The starting design was a minibinder of two helices and a loose tail, set against an RNA polymerase sigma factor from Bacillaceae.

Target: MSNKEIIREWYSLYADDIYNYLIYYLNDKSDVEDILQEVFIRAIRNLDNFKGNSHPKTWLIQIARNIAIDQSRKQKRLSNLFSKITNKHQTTSLETSFIDNENILELYKNINRLPTKYREIVIMRGILELSTKEVSQITGNKESNINLLFHRAKLKLKENYFEGGSIRNESV

Starting binder: LKKKLERYLERQGAVERKMDALLAEGDAIDADGSIDGAEKKRRIAAVLFQIGELEPEYKALQAISVRLRREYLASPPGDDN

Here is the predicted structure of the unmutated complex.
Amino acid sequence: MSNKEIIREWYSLYADDIYNYLIYYLNDKSDVEDILQEVFIRAIRNLDNFKGNSHPKTWLIQIARNIAIDQSRKQKRLSNLFSKITNKHQTTSLETSFIDNENILELYKNINRLPTKYREIVIMRGILELSTKEVSQITGNKESNINLLFHRAKLKLKENYFEGGSIRNESV
Amino acid sequence: LKKKLERYLERQGAVERKMDALLAEGDAIDADGSIDGAEKKRRIAAVLFQIGELEPEYKALQAISVRLRREYLASPPGDDN
Repeated sequence: MSNKEIIREWYSLYADDIYNYLIYYLNDKSDVEDILQEVFIRAIRNLDNFKGNSHPKTWLIQIARNIAIDQSRKQKRLSNLFSKITNKHQTTSLETSFIDNENILELYKNINRLPTKYREIVIMRGILELSTKEVSQITGNKESNINLLFHRAKLKLKENYFEGGSIRNESV
Repeated sequence: LKKKLERYLERQGAVERKMDALLAEGDAIDADGSIDGAEKKRRIAAVLFQIGELEPEYKALQAISVRLRREYLASPPGDDN
């Protein structure tokens, strides 16, 4: 089976999972489709380096995460330069498109308010249903710490949901 | 189809590298303490203008590349020849 045939099968199986990871991570829907396609092109090019030590979905999420982090860093640098030539503070006017389902919108807001470490764990464990071992492989974090962070992240989401978005405690 | 995709990815990459170099130039100007504040703003604005001039070409290449990536992934294995 060619690399293209293998990746086409993985696209059918996992593209929705990669999309959901990216949509929660990025905040800009227009970038998600472009990055999704880039993930699978990179997967074709690098499949020979995939040793099968992880599930294909885990490996695809690693690729997606690397692309999303790089793009976020470039956007921040650009915004910083813009702030130098204006009198305004750097504000992200992220009045993004409304999602019709109010429950999904509120969950989305609560996840986005989490510190990046907790947010990523909630997405990977709670939404993508990756195992603790798989998240450990993606993030480099120990499994025991991932379990702790996931537990704390769930508690923070529960607090924020009932409090209507009050400032979170940063406790580990 | 593969050759066409690779050509557009290379063109997109070339424009992206130009934009990345301009961004790095802007960062270096911002960090340079020897540049007077008014001059610093002027030079940063010039860099941002040049990035803005490249953005339409980048977006057009990106849109074409997204379509070609989708078509390539959907195509039968013989299209790699």

The binder touched the target in two regions. In one, its E16, D20, D27 and D30 formed salt bridges with the target's K74, R77 and K84, while its L23, I44, A45 and L48 covered the target's L78, L81, F82 and I85. In the other, the end of its second helix and its tail lay across target residues K4 to Y11 and E33 to I44. All structures and binding effects here were computed, and are plausible estimates rather than measurements.

The first variant, L23A, L73Y and A74Q, gave a large predicted loss. No reliable pose emerged, so the cause was uncertain. Alanine probably surrendered L23's packing against the target's K74, R77 and L78, while tyrosine brought a bulky ring where L73 had met the target's Y11 and I41.

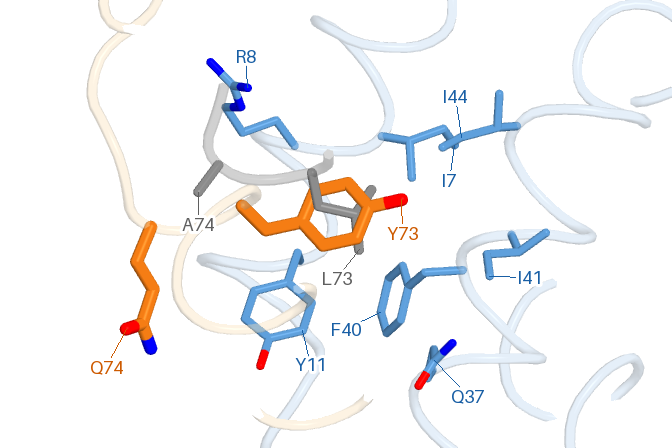
L73Y and A74Q near the target's R8, Y11 and I41, with old side chains gray, new ones orange and target residues blue. In every panel, a dashed line is a polar contact in that particular model; the text follows the consensus of the predictions, so the two can differ.

With L1P, D27E and V66F, predicted binding was improved. The longer E27 kept the salt bridge to the target's R77 and also reached its L81. F66 spread over the target's E33, D34 and Q37, where valine had touched only D34. Position 1 made no lasting contact either way. The broader packing plausibly outweighed losses elsewhere, including the binder's E16 salt bridge, and this variant became the parent sequence.

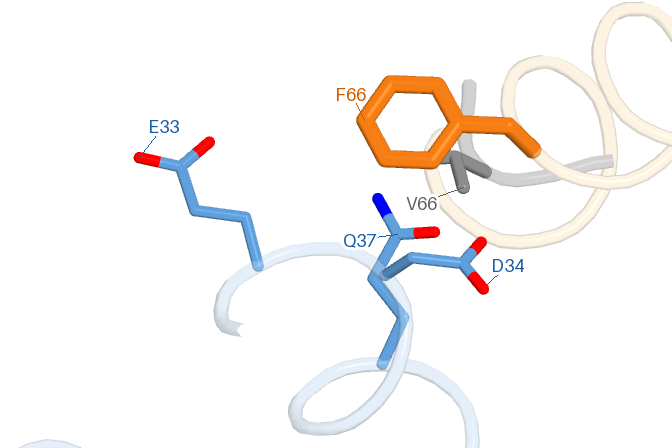
V66F beside the target's E33, D34 and Q37.

D20K, E27R and I51Y were predicted to be severely damaging. The binder could not be placed with confidence. Two acids that had paired with the target's K74 and R77 were now basic, which suggested repulsion, though a tyrosine replacing I51 at the edge of the target's L78 might also have mattered.

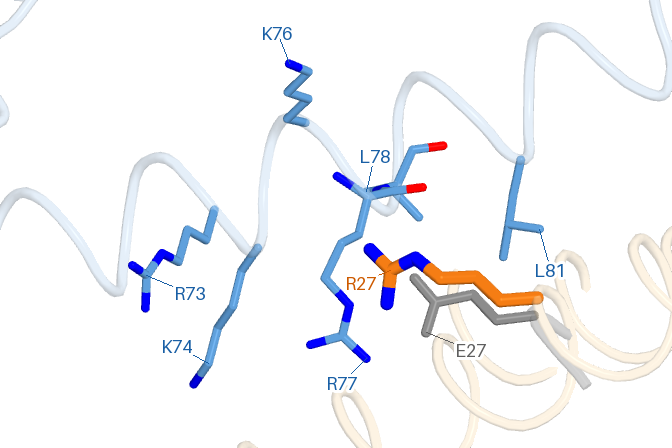
E27R laid onto the parent's pose, near the target's K74, R77 and L81.

K2S, S65I and R69F brought a large predicted gain. R69 had formed salt bridges with the target's D34 and E38, whereas F69 packed against its F40 and I41. I65 just grazed the target's I41, and S2 stayed clear. The binder's L9 also came to rest on the target's I41 and R45, and P1 on the target's I44. Covering this nonpolar patch seemed worth more than the charge pairs, although no edit was tested alone. This variant became the new parent sequence.

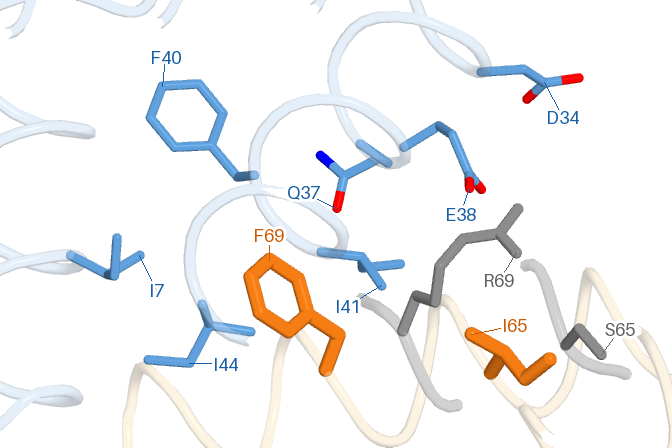
R69F and S65I near the target's E38, F40 and I41.

Predicted binding was reduced by E16K, D30E and I44F. K16 put a positive charge close to the target's K74, in place of a salt bridge. E30 preserved the pairing with the target's K84. F44 still covered the target's L81 and I85 and added K84, but the binder's E27 and K41 lost packing contacts. Both repulsion and the larger ring were possible causes.

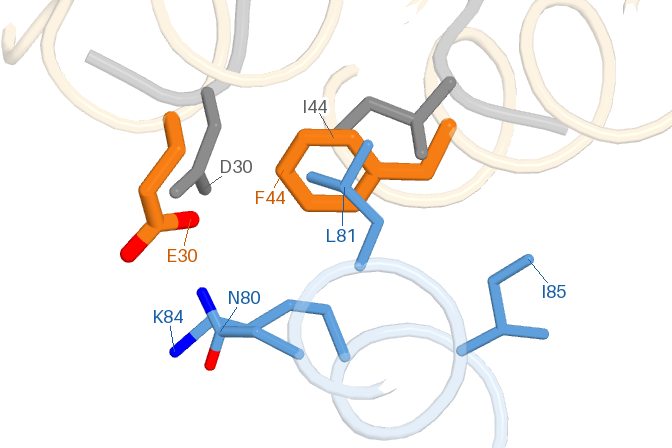
I44F and D30E beside the target's L81, K84 and I85.

A large predicted loss followed L9V, L23W and R70N. No dependable pose was found. Tryptophan may have been too big for L23's place among the target's R77, L78 and L81, and valine too short to copy L9's reach to the target's I41 and R45. R70 had only brushed the target's Q37.

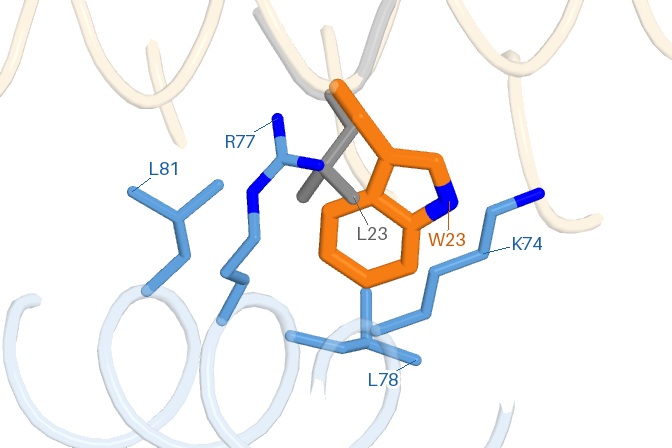
L23W laid onto the parent's pose, among the target's R77, L78 and L81.

The variant with D30N, F66L and L73Y showed a predicted loss. Neutral N30 still touched the target's K84 but formed no salt bridge, and L66 no longer reached the target's I41. Y73 lay against the target's K4 and I44, giving up leucine's packing on I7 and backbone hydrogen bond to R8. Together with the first variant, this hinted that tyrosine fitted position 73 poorly.

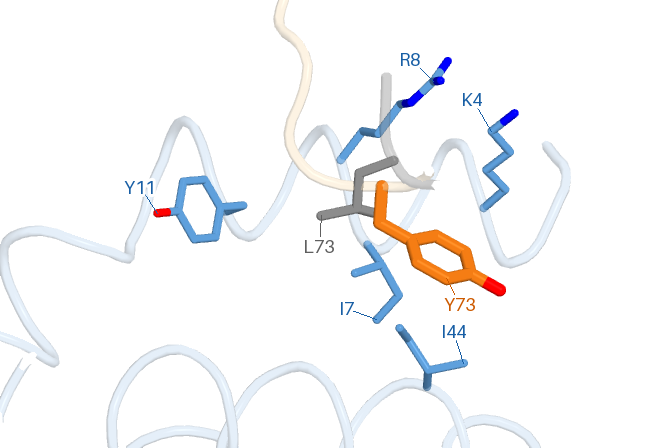
L73Y among the target's K4, I7, R8 and I44.

L48V, I51V and F69Y were predicted to be damaging. The contacts did not clearly explain why. V48 kept the target's L81, F82 and I85, both valines touched its L78, and Y69 stayed on its F40 and I41. The binder's P1, E27 and K41 did lose packing, perhaps through a small shift in fit.

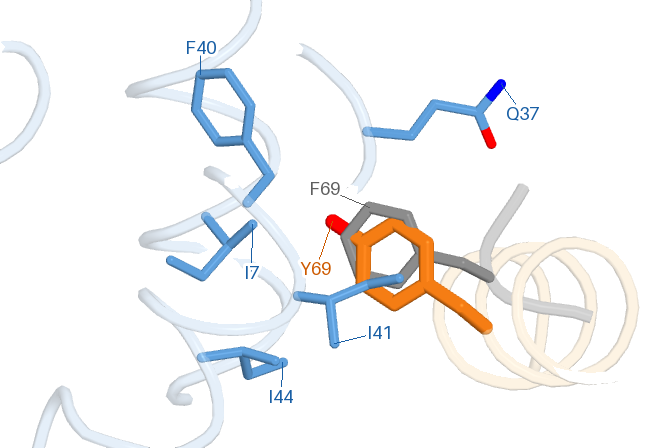
F69Y beside the target's F40 and I41.

For L9A, E27R and F66E, predicted binding was reduced. A9 barely reached the target's I41 and R45. R27 retained packing on the target's R77 and L81, but its charge now opposed that of R77. E66 kept only the target's Q37, losing D34 and I41. Thinner nonpolar cover and repulsion could each have contributed.

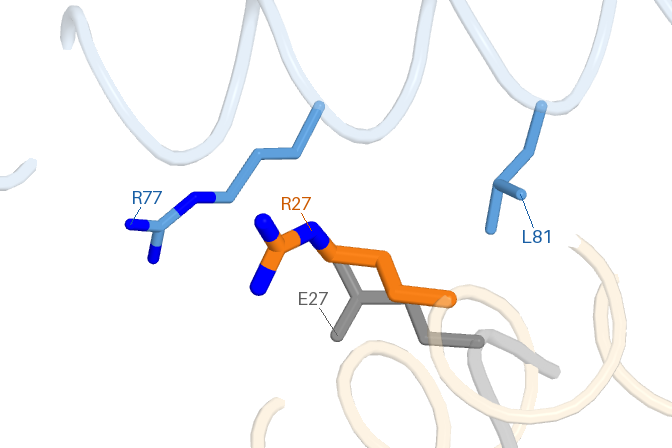
E27R facing the target's R77 and L81.

E6Y, Y72E and D79E also produced a predicted loss. Y6 made no stable contact where E6 had formed a salt bridge with the target's R45. E72 made a backbone hydrogen bond to the target's R8 but lacked the ring's packing on the target's K4 and I44. Position 79 lost only a marginal contact, so the other two edits were likelier causes.

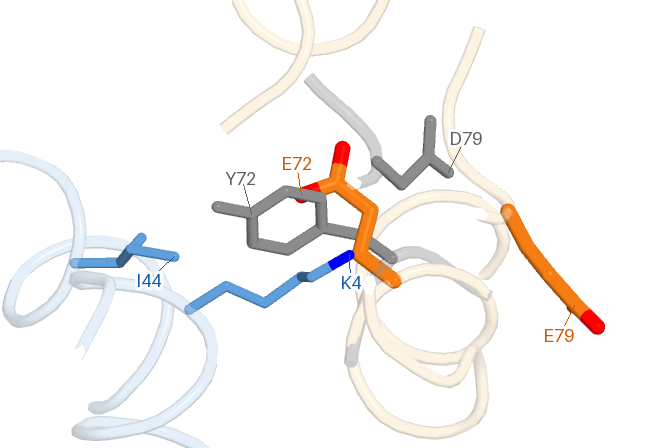
Y72E and D79E with the target's K4 and I44.

F69M, L73I and P77M left predicted binding essentially unchanged. M69 held the target's I41 and traded F40 for Q37. I73 preserved the contacts with the target's I7 and R8 and added Y11, while M77 lay on the target's E5 as proline had. Nonpolar substitutes apparently served about as well, but the parent sequence was retained.

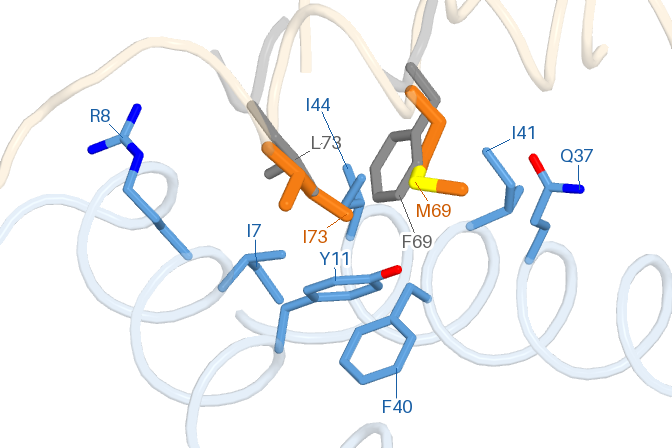
F69M and L73I near the target's I7, Y11, F40 and I41.

E27K, A45P and R70Y gave a large predicted loss. K27 set a positive charge near the target's R77 and lost both the salt bridge and the packing. P45 still touched the target's I85, but proline lacks the amide hydrogen that a helix needs and may have strained the binder. Y70 made no lasting contact.

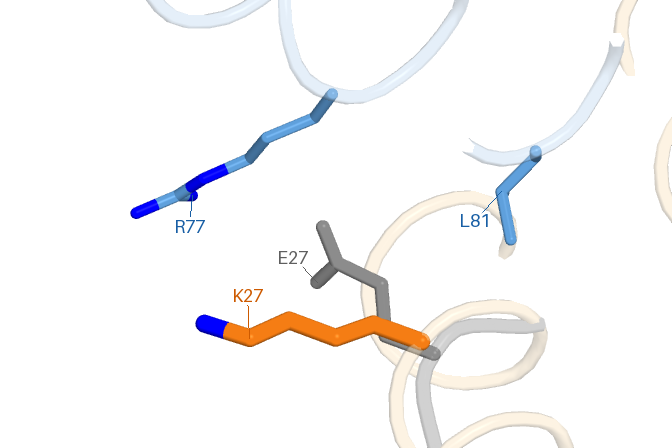
E27K near the target's R77 and L81.

Predicted binding was reduced with E6K, A45L and F69Y. K6 lost the salt bridge to the target's R45, and L45 remained on its I85. Y69 added the target's I44 to F40 and I41, while the binder's L73 slipped off the target's I7. The lost charge pair was one likely cost. A hydroxyl on this nonpolar patch may have been another, since both F69Y variants fared worse than the parent.

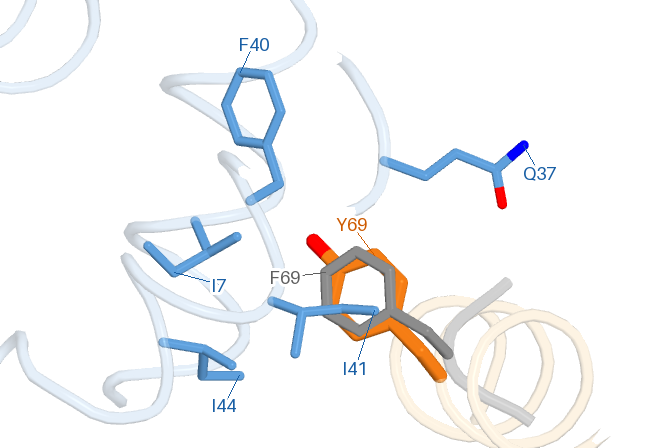
F69Y against the target's F40, I41 and I44.

I44L, I65V and F66I were predicted to be tolerated, with little net change. L44 kept the target's I85 and exchanged L81 for K84, and V65 still grazed its I41. I66 held the target's D34 and Q37 without reaching I41, suggesting that this contact was dispensable and had not alone explained the loss in the F66L variant. The parent sequence stayed.

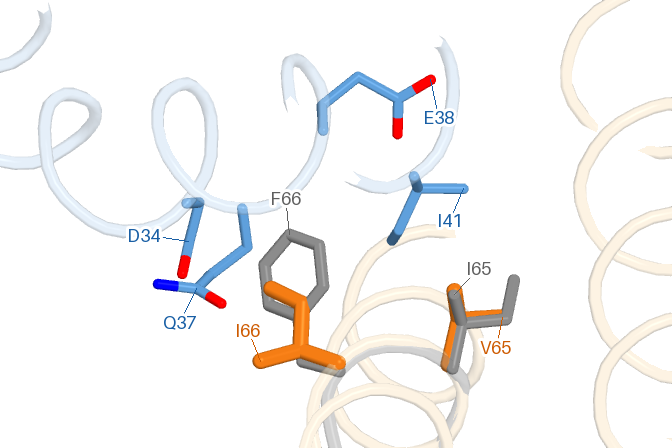
F66I and I65V near the target's D34, Q37 and I41.

L23Q, I44Y and P77W were predicted to be strongly damaging. Q23 formed a hydrogen bond with the target's R77 but gave up leucine's packing on R77, L78 and L81, probably a poor exchange. Y44 covered the target's L81, K84 and I85, and, as with I44F, the binder's E27 lost touch with L81. W77 swapped packing on the target's E5 for a backbone hydrogen bond to its K4.

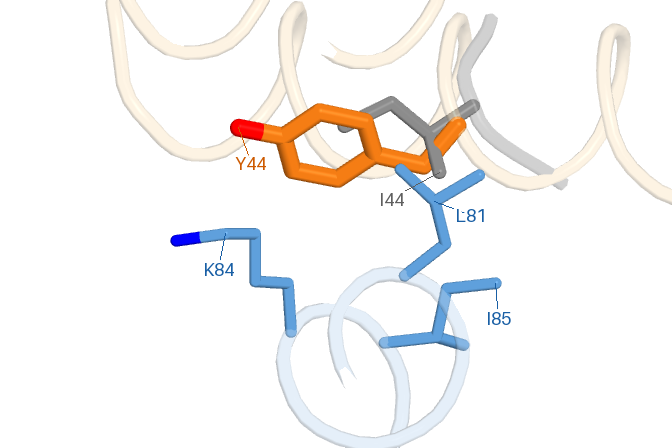
I44Y beside the target's L81, K84 and I85.

The best design was therefore the fourth variant, carrying L1P, K2S, D27E, S65I, V66F and R69F. Its interface was modelled with confidence, and its predicted binding was far better than that of the start.

Final binder: PSKKLERYLERQGAVERKMDALLAEGEAIDADGSIDGAEKKRRIAAVLFQIGELEPEYKALQAIIFRLFREYLASPPGDDN

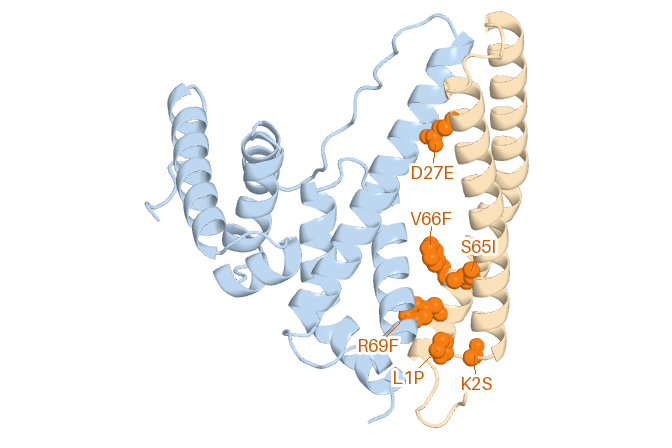
The final complex, with the target pale blue, the binder pale orange and side chains that differ from the start as orange spheres.

Because edits always came in groups, preferences at single positions remained inferences. The predictions favored nonpolar cover on two target patches. Around the target's L78, L81, F82 and I85, they favored binder leucines at 23 and 48, alanine at 45, and isoleucine or leucine at 44. Around the target's I7, F40, I41 and I44, they favored binder leucine at 9, phenylalanine or isoleucine at 66, phenylalanine or methionine at 69, tyrosine at 72, and leucine or isoleucine at 73. They also favored acids at binder positions 6, 16, 20, 27 and 30, facing the target's R45, K74, R77 and K84. They weighed against positive charges in place of those acids, each tested replacement of L23, shorter side chains at 9, aromatic rings at 44, proline at 45, and tyrosine at 69 or 73.